# Designing a nanobody against transmembrane protein 229B

The target is transmembrane protein 229B: MASAEPLTALSRWYLYAIHGYFCEVMFTAAWEFVVNLNWKFPGVTSVWALFIYGTSILIVERMYLRLRGRCPLLLRCLIYTLWTYLWEFTTGFILRQFNACPWDYSQFDFDFMGLITLEYAVPWFCGALIMEQFIIRNTLRLRFDKDAEPGEPSGALALANGHVKTD

The starting nanobody, numbered sequentially along its chain: QVQLVESGGGSVQAGGSLRLSCAASGYTYSIGAIAWFRQAPGKGDERVAVIGIRNGKTNYADSVKGRFTISQDNAKNTVYLQMNSLKPEDTALYYCASKYYFTPYNYYPNWGQGTQVTVSS

This is the structural model for those sequences.
């Protein structure tokens, strides 16, 4: 009768989605600051980005679980980068049919149809590294303690220590 | 900061031509693309044309292909929209906007105030 259970796929999808969304806001805000010295740090993203990142990173999680014992880290991140390009192109193409694609790379030298661009290979690679090493690995470690009230210490911790501070 | 000032709007008969100008000033190194938008009464904004400042690539809305031409003069930091074979449905407030070089989003942080174009039947 285990009291701790792993997060569902939906819960992991949500965590991945909000982290991707957050990183995009941070990236666009940092760029606005660096370029225009805008201390208001306005960031920009799209609600579509929430679903695109959530789904993309959930797939990267599955690739991570299959590859972590068979491929070195750098090769895995390259694979994730290629997946990211495929997913970005596919989702962007679909959204463009509804005049809803929020991005456009047509100003870049090495773009393809304005939907993907080689200039972003390094950012995607670094993003994949961060997502695997911090977000995916930590998300897979998370457990719900279904027997404890929210905010109460787990029974196992309380039993093991007897006098440890409980929050 | 990047500042954009439009000029060249006015009234013209159907079939006529106008050339709009968008002069950029300030920190123009940050500009990756300049686009022309229009807003007709009761309609949403439409991106009419866009030009990548560094590579010269252009894209046009289907409604204006073959009639409008976007171009640039980097010595003057100015982008032009040549509008030929104008139709009454081209009547709108035309404004230019700029986006940053490295950002992928259709986010235009800098906008001009707009210039009215009116096409009479």
């Amino acid at each position: 009768m285990a009291s701790a259970e792993p997060l569902t796929a939906l819960s992991r999808w949500y965590l991945y989605a909000i982290h991707g969304y957050f990183c995009e806001v941070m990236f666009t805000a940092a760029w606005e600051f660096v370029v225009n010295l805008n201390w208001k740090f306005p960031g920009v993203t799209s609600v579509w980005a929430l679903f695109i990142y959530g789904t993309s990173i959930l797939i990267v999680e599955r690739m991570y679980l299959r590859l972590r014992g068979r491929c070195p880290l750098l090769l895995r991140c390259l694979i994730y980068t290629l997946w990211t390009y495929l997913w970005e192109f596919t989702t962007g193409f679909i959204l463009r049919q509804f005049n809803a694609c929020p991005w456009d790379y047509s100003q870049f030298d090495f773009d393809f149809m304005g939907l993907i661009t080689l200039e972003y290979a390094v950012p995607w690679f670094c993003g994949a590294l961060i997502m695997e090493q911090f977000i995916i690995r930590n998300t897979l470690r998370l457990r719900f303690d279904k027997d404890a009230e929210p905010g109460e210490p787990s029974g196992a911790l309380a039993l093991a220590n007897g006098h440890v501070k409980t929050d | 900061q990047v500042q954009l000032v439009e000029s060249g709007g006015g009234s013209v008969q159907a079939g006529g031509s106008l050339r709009l100008s968008c002069a950029a000033s300030g920190y123009t190194y940050s500009i990756g693309a300049i686009a022309w938008f229009r807003q007709a009464p009761g309609k949403g904004d439409e991106r009419v044309a866009v030009i990548g400042i560094r590579n010269g690539k252009t894209n046009y809305a289907d409604s204006v292909k073959g009639r409008f031409t976007i171009s640039q003069d980097n010595a003057k930091n100015t982008v032009y929209l040549q509008m030929n074979s104008l139709k009454p449905e081209d009547t709108a407030l035309y404004y230019c906007a700029s986006k940053y070089y490295f950002t992928p989003y259709n986010y235009y942080p800098n906008w001009g105030q707009g210039t009215q174009v009116t096409v009479s039947s």

Every structure here is a computed model, and every verdict on binding is a prediction drawn from it rather than a measurement.

1. What happens when the binder's CDR3 loop swaps Y to E at position 100? This candidate scores level with the starting design, which remains the incumbent. Y100 lies against target W31, E32, V35 and N36, hydrogen bonding to E32 and N36. Glutamate keeps the N36 bond but loses the packing and brings a negative charge near E32. Contacts from binder positions 99 to 101 to target Q107 also vanish. The contacts do not explain why these losses cost so little.

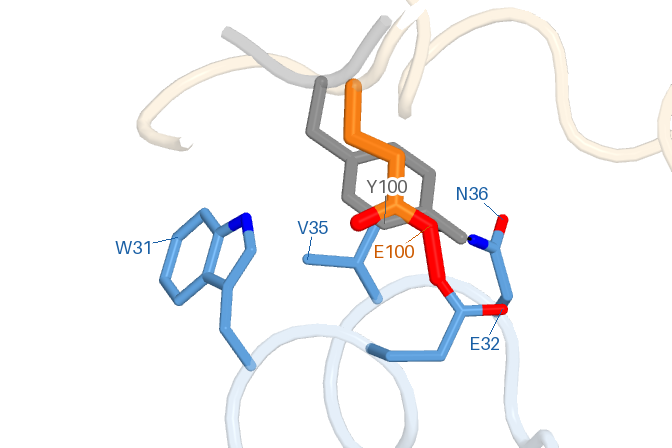
Y to E at position 100, with the old side chain gray, the new one orange, and target W31, E32, V35 and N36 blue. The close-ups each come from a single predicted structure, whose polar contacts are dashed; a bond that most other predictions lack is treated as absent in the text.

2. How does T to R at position 103, also in CDR3, fare? It scores about the same as the incumbent and is set aside. T103 bonds through its backbone to target Q107, whereas the long arginine rests on target W31. Binder positions 99 to 101 let go of Q107, while N55 and K57 gain hydrogen bonds to target D109 and F108, respectively. Gains and losses may cancel.

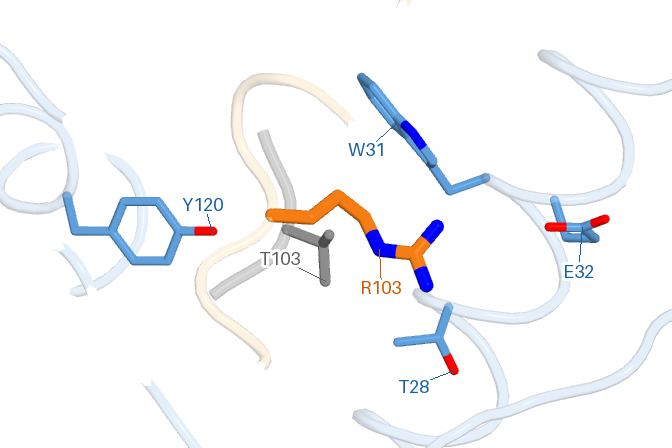
T to R at position 103, near target T28, W31, E32 and Y120.

3. What comes of pairing N to D at position 55 with N to R at position 59 in CDR2? The pair scores below the incumbent and is dropped. N55 hydrogen bonds to the backbone of target Q107 and F108, while N59 has no consistent partner. Aspartate lacks asparagine's hydrogen bond donor, which could matter, but the candidate cannot be placed reliably on the target, and neither swap can be blamed alone.

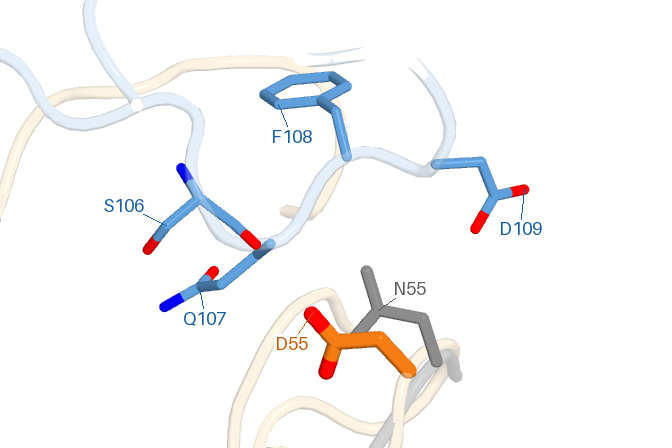
N to D at position 55, with target S106, Q107, F108 and D109.

4. What about N to K at position 55 by itself? The result is a tie, so N55 stays. Lysine trades the bonds to the target backbone for packing and a salt bridge with target D109, a natural partner for its positive charge. Binder P104 also meets target W103, but CDR3 loses backbone bonds to target Q107, perhaps offsetting these gains.

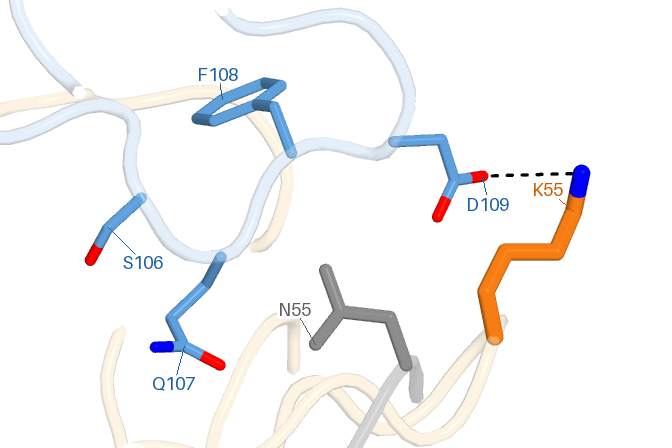
N to K at position 55, with target S106, Q107, F108 and D109.

5. Does Y to F at position 107 in CDR3 make a difference? The candidate scores on a par with the incumbent and is not kept. Either ring sits against target V44, suggesting that the tyrosine hydroxyl adds little. Elsewhere the contacts shift from target Q107 toward F108 and D109, as in candidate 2, and the backbone of binder Y101 bonds to target W31.

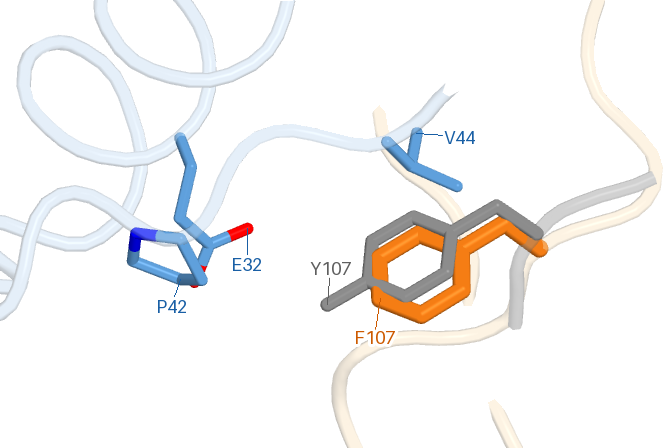
Y to F at position 107, beside target E32, P42 and V44.

6. Where does S to R at position 30, in CDR1, leave the design? It scores even with the incumbent, and serine stays. The small serine fits against target V35, while arginine only grazes target N36, so its extra length and charge appear to go unused. The shift from target Q107 toward F108 and D109 recurs, again without a net benefit.

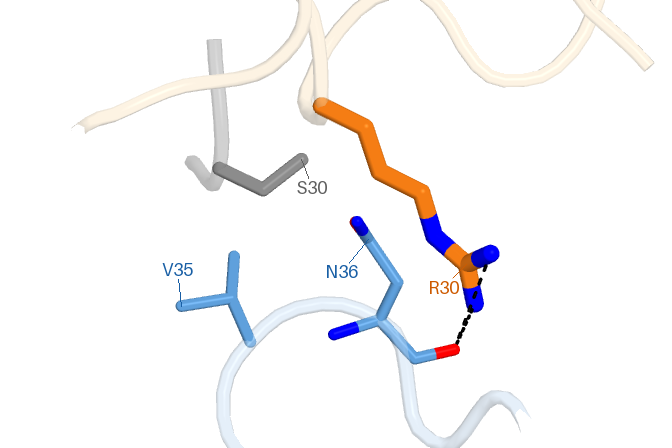
S to R at position 30, next to target V35 and N36.

7. What does N to D at position 106 in CDR3 do? This candidate scores above the incumbent and replaces it. Both residues make a backbone-to-backbone hydrogen bond with target P102. Aspartate adds packing against target D104, although their like charges should repel. The shift seen in candidate 2 returns, now with a bond from the backbone of binder G52 to target Q107. That bond and the added packing may outweigh the repulsion, but the contacts give no clear explanation.

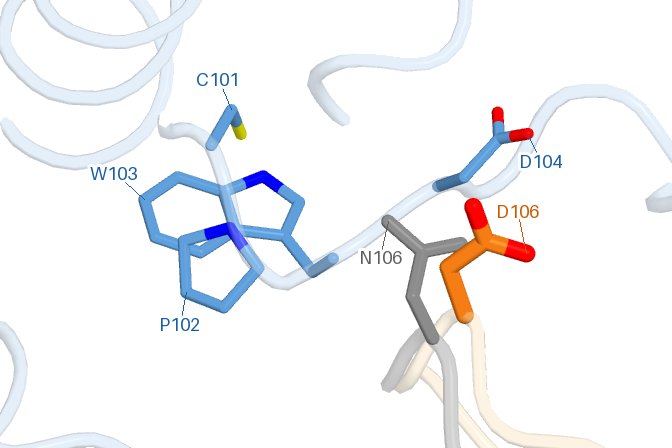
N to D at position 106, alongside target C101, P102, W103 and D104.

8. With D106 in place, how does T to Q at position 103 compare? It scores level with the incumbent, so threonine is retained. T103 now only brushes target F108 and Y120. Glutamine also reaches target T28 and V44, but just as lightly, and binder F102 gains packing on target W31. Together with the arginine result, this suggests that the side chain at position 103 carries little of the interface.

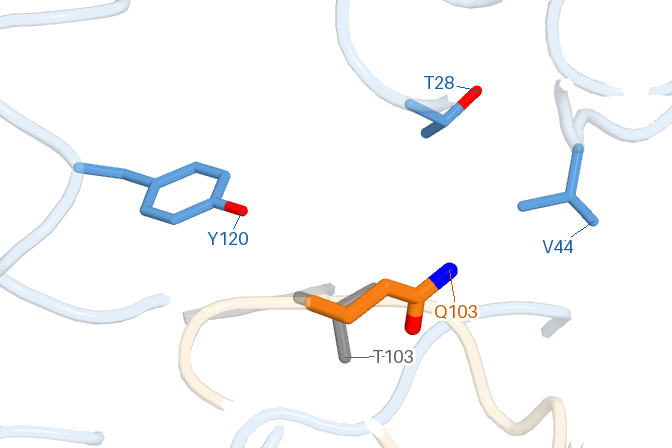
T to Q at position 103, with target T28, V44 and Y120.

9. What follows from Y to M at position 105 in CDR3? Methionine scores above the incumbent and is carried forward with D106. Tyrosine hydrogen bonds to target E24 and lies against E24, V44, T45 and P102, and of these methionine keeps only T45. Elsewhere, binder Q1 and Y27 engage target V35 and binder S30 meets target W31, while Y100 loses its packing on target N36. A slimmer, flexible side chain may let the whole binder settle differently, since the local contacts alone do not account for the gain.

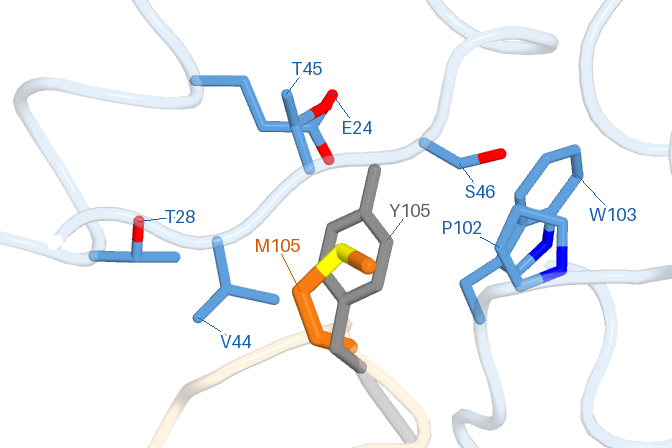
Y to M at position 105, among target E24, T28, V44, T45, S46, P102 and W103.

10. How do Y to T at position 100 and P to H at position 104 fare together? They score above the incumbent, and both CDR3 swaps join M105 and D106. Threonine keeps the bond to target E32 and the contact with V35, but leaves W31. Histidine retains proline's backbone bond to target D104 and its packing on target Y105 and Y120. Its polar ring adds hydrogen bonds to E24 and Y120, which proline's side chain cannot make, and lies against E24 and F27. Among other shifts, binder S30 gains a bond to target N36. Histidine's new contacts are a plausible cause, but neither swap is tested alone.

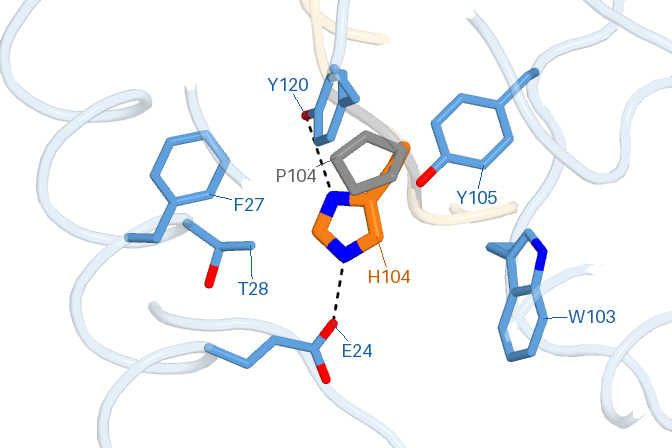
P to H at position 104, among target E24, F27, T28, W103, Y105 and Y120.

11. What is the effect of Y to N at position 107? The candidate scores about the same as the incumbent, which keeps its tyrosine. Asparagine is smaller and more polar, yet it still rests against target V44. This contact does not seem to require an aromatic ring.

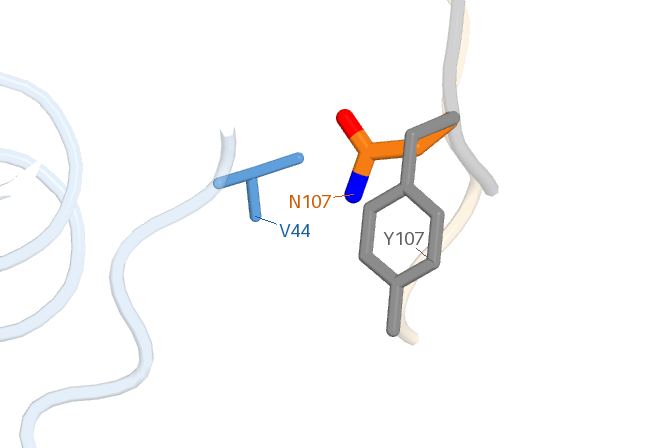
Y to N at position 107, beside target V44.

12. How does the design respond to F to Y at position 102 in CDR3? It scores below the incumbent, so F102 stays. Phenylalanine nestles among target W31, F108, E119 and Y120, and its backbone hydrogen bonds to Y120. Tyrosine holds on to W31, F108 and E119 but loses both the packing and the bond with Y120. The added hydroxyl may fit poorly in this largely aromatic site and nudge the residue out of place.

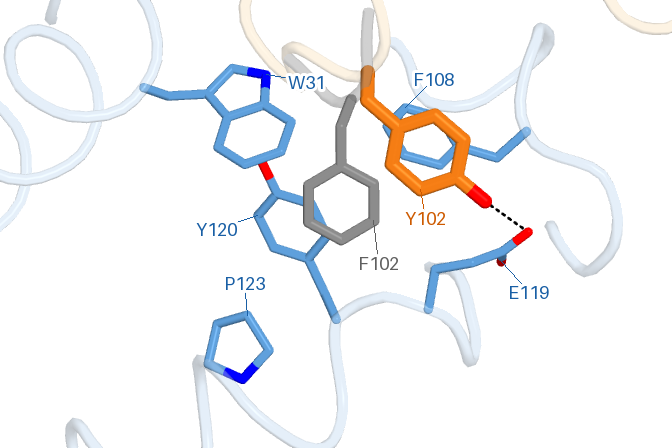
F to Y at position 102, with target W31, F108, E119, Y120 and P123.

13. And what of F to V at position 102? Valine scores far below the incumbent and is discarded. It still touches target W31 and F108, but it no longer reaches E119 or Y120, and the backbone bond to Y120 is gone. Hydrophobic character alone is apparently not enough. With tyrosine also falling short, the site seems to favor a large ring without a polar tip.

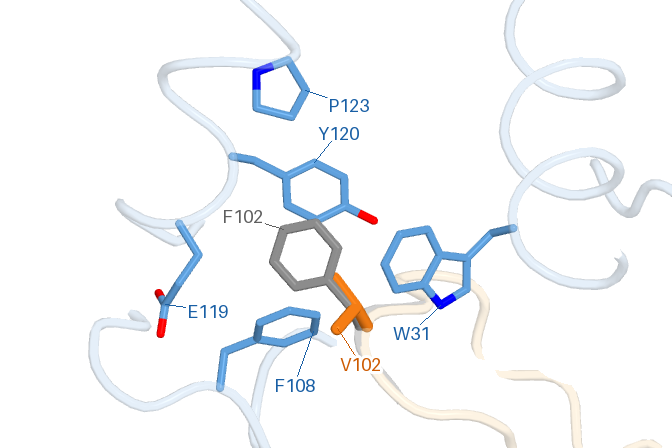
F to V at position 102, with target W31, F108, E119, Y120 and P123.

14. What results from S to T at position 30 combined with Y to N at position 107? The combination ties with the incumbent, and neither swap is adopted. Threonine has a hydroxyl like serine's and preserves the bond to target N36 and the contact with V35, while adding packing on N36. Binder N107 now only skims target V44. Since that swap is neutral alone, threonine looks like an acceptable substitute at position 30.

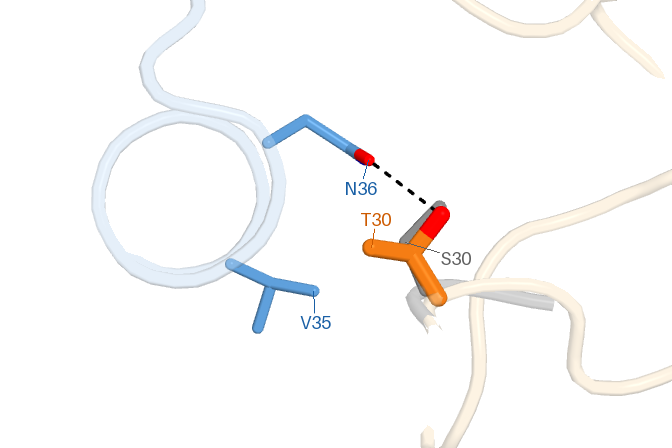
S to T at position 30, next to target V35 and N36.

15. Where does S to D at position 30 land? It scores far below the incumbent, and S30 remains. Aspartate still sits against target V35 but loses the hydrogen bond to N36. Binder T100 also loses its bond to target E32, and Y101 parts from target W31, with both backbones bonding to target Q107 instead. Binder F102 picks up target F27. The negative charge, possibly repelled by E32, may disturb the fit along this target helix.

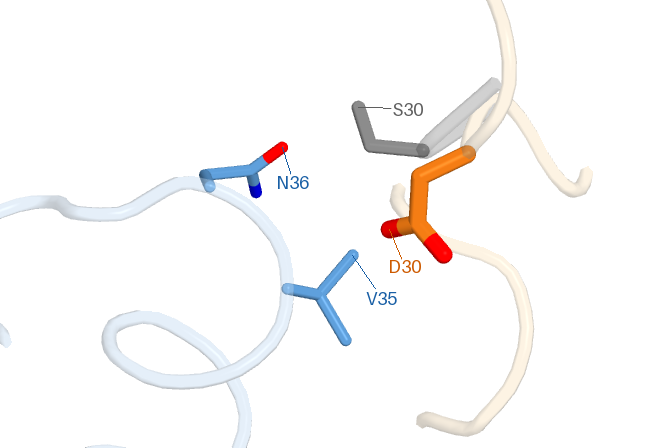
S to D at position 30, next to target V35 and N36.

16. Does T to I at position 58 in CDR2, together with Y to N at position 107, change anything? The candidate scores level with the incumbent and is not taken forward. Neither threonine nor isoleucine at position 58 makes lasting contact with the target, so the added hydrophobic surface probably has nothing to work on. N107 again makes only faint contact with target V44, at no evident cost.

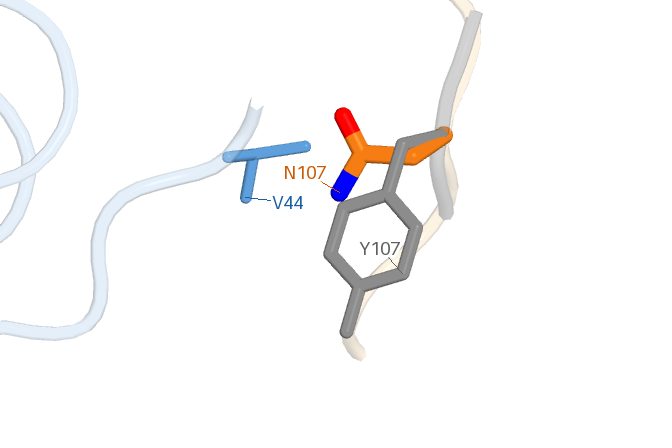
Y to N at position 107, shown with target V44.

17. How does Y to R at position 27 in CDR1 turn out? It scores on a par with the incumbent, which stays unchanged. Tyrosine lies at the very edge of target N36 and L37, and arginine settles more fully against both. The closer contact brings no predicted advantage, perhaps because neither partner offers an opposite charge.

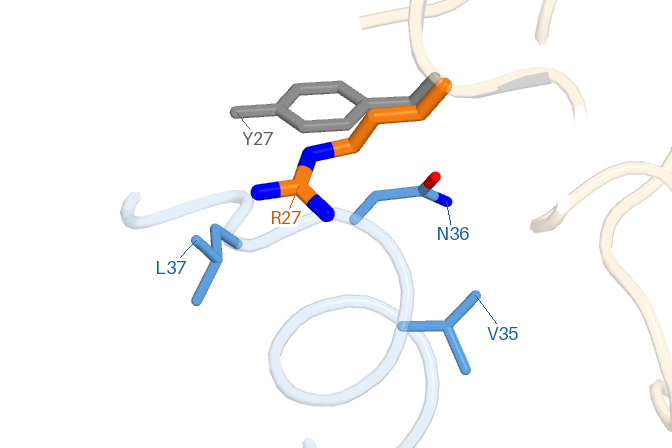
Y to R at position 27, near target V35, N36 and L37.

The best design overall is candidate 10, which carries Y to T at position 100, P to H at position 104, Y to M at position 105 and N to D at position 106. It scores far above the starting design, though its interface is predicted with only moderate confidence.

Its sequence is: QVQLVESGGGSVQAGGSLRLSCAASGYTYSIGAIAWFRQAPGKGDERVAVIGIRNGKTNYADSVKGRFTISQDNAKNTVYLQMNSLKPEDTALYYCASKTYFTHMDYYPNWGQGTQVTVSS

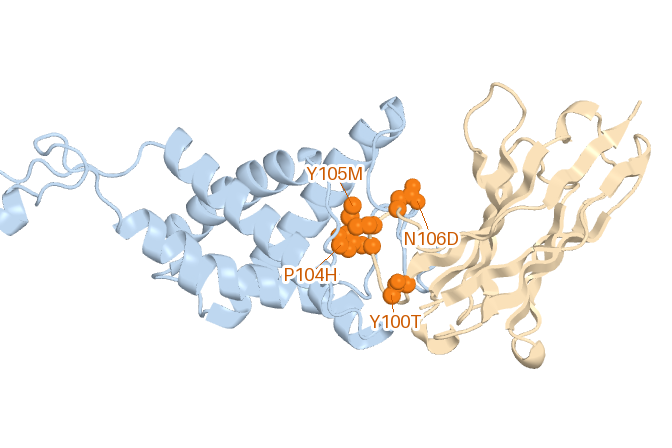
The whole final complex, with the target pale blue, the binder pale orange and the side chains that differ from the start as orange spheres.

The predictions favor a binder that works mainly through CDR3. The clearest preference is for phenylalanine at position 102, seated among target W31, F108, E119 and Y120. Histidine at 104, bonding to target E24 and Y120, is favored jointly with threonine at 100, bonding to target E32. Flexible, nonpolar methionine is preferred to tyrosine at 105, where it ends up against target V44, T45 and P102. Aspartate is preferred to asparagine at 106 despite the nearby target D104, whose charge may be eased by a salt bridge with binder framework residue R47 in the final model.

Outside CDR3, the models favor keeping a small hydroxyl side chain, serine or threonine, at position 30 to bond with target N36. In CDR2, polar N55 and positive K57 hold the target loop from S106 to D111. Positions 27, 58, 103 and 107 accept the swaps tried but gain nothing from them. The swaps to avoid, by these predictions, are above all valine at 102 and aspartate at 30, followed by tyrosine at 102 and the pairing of aspartate at 55 with arginine at 59.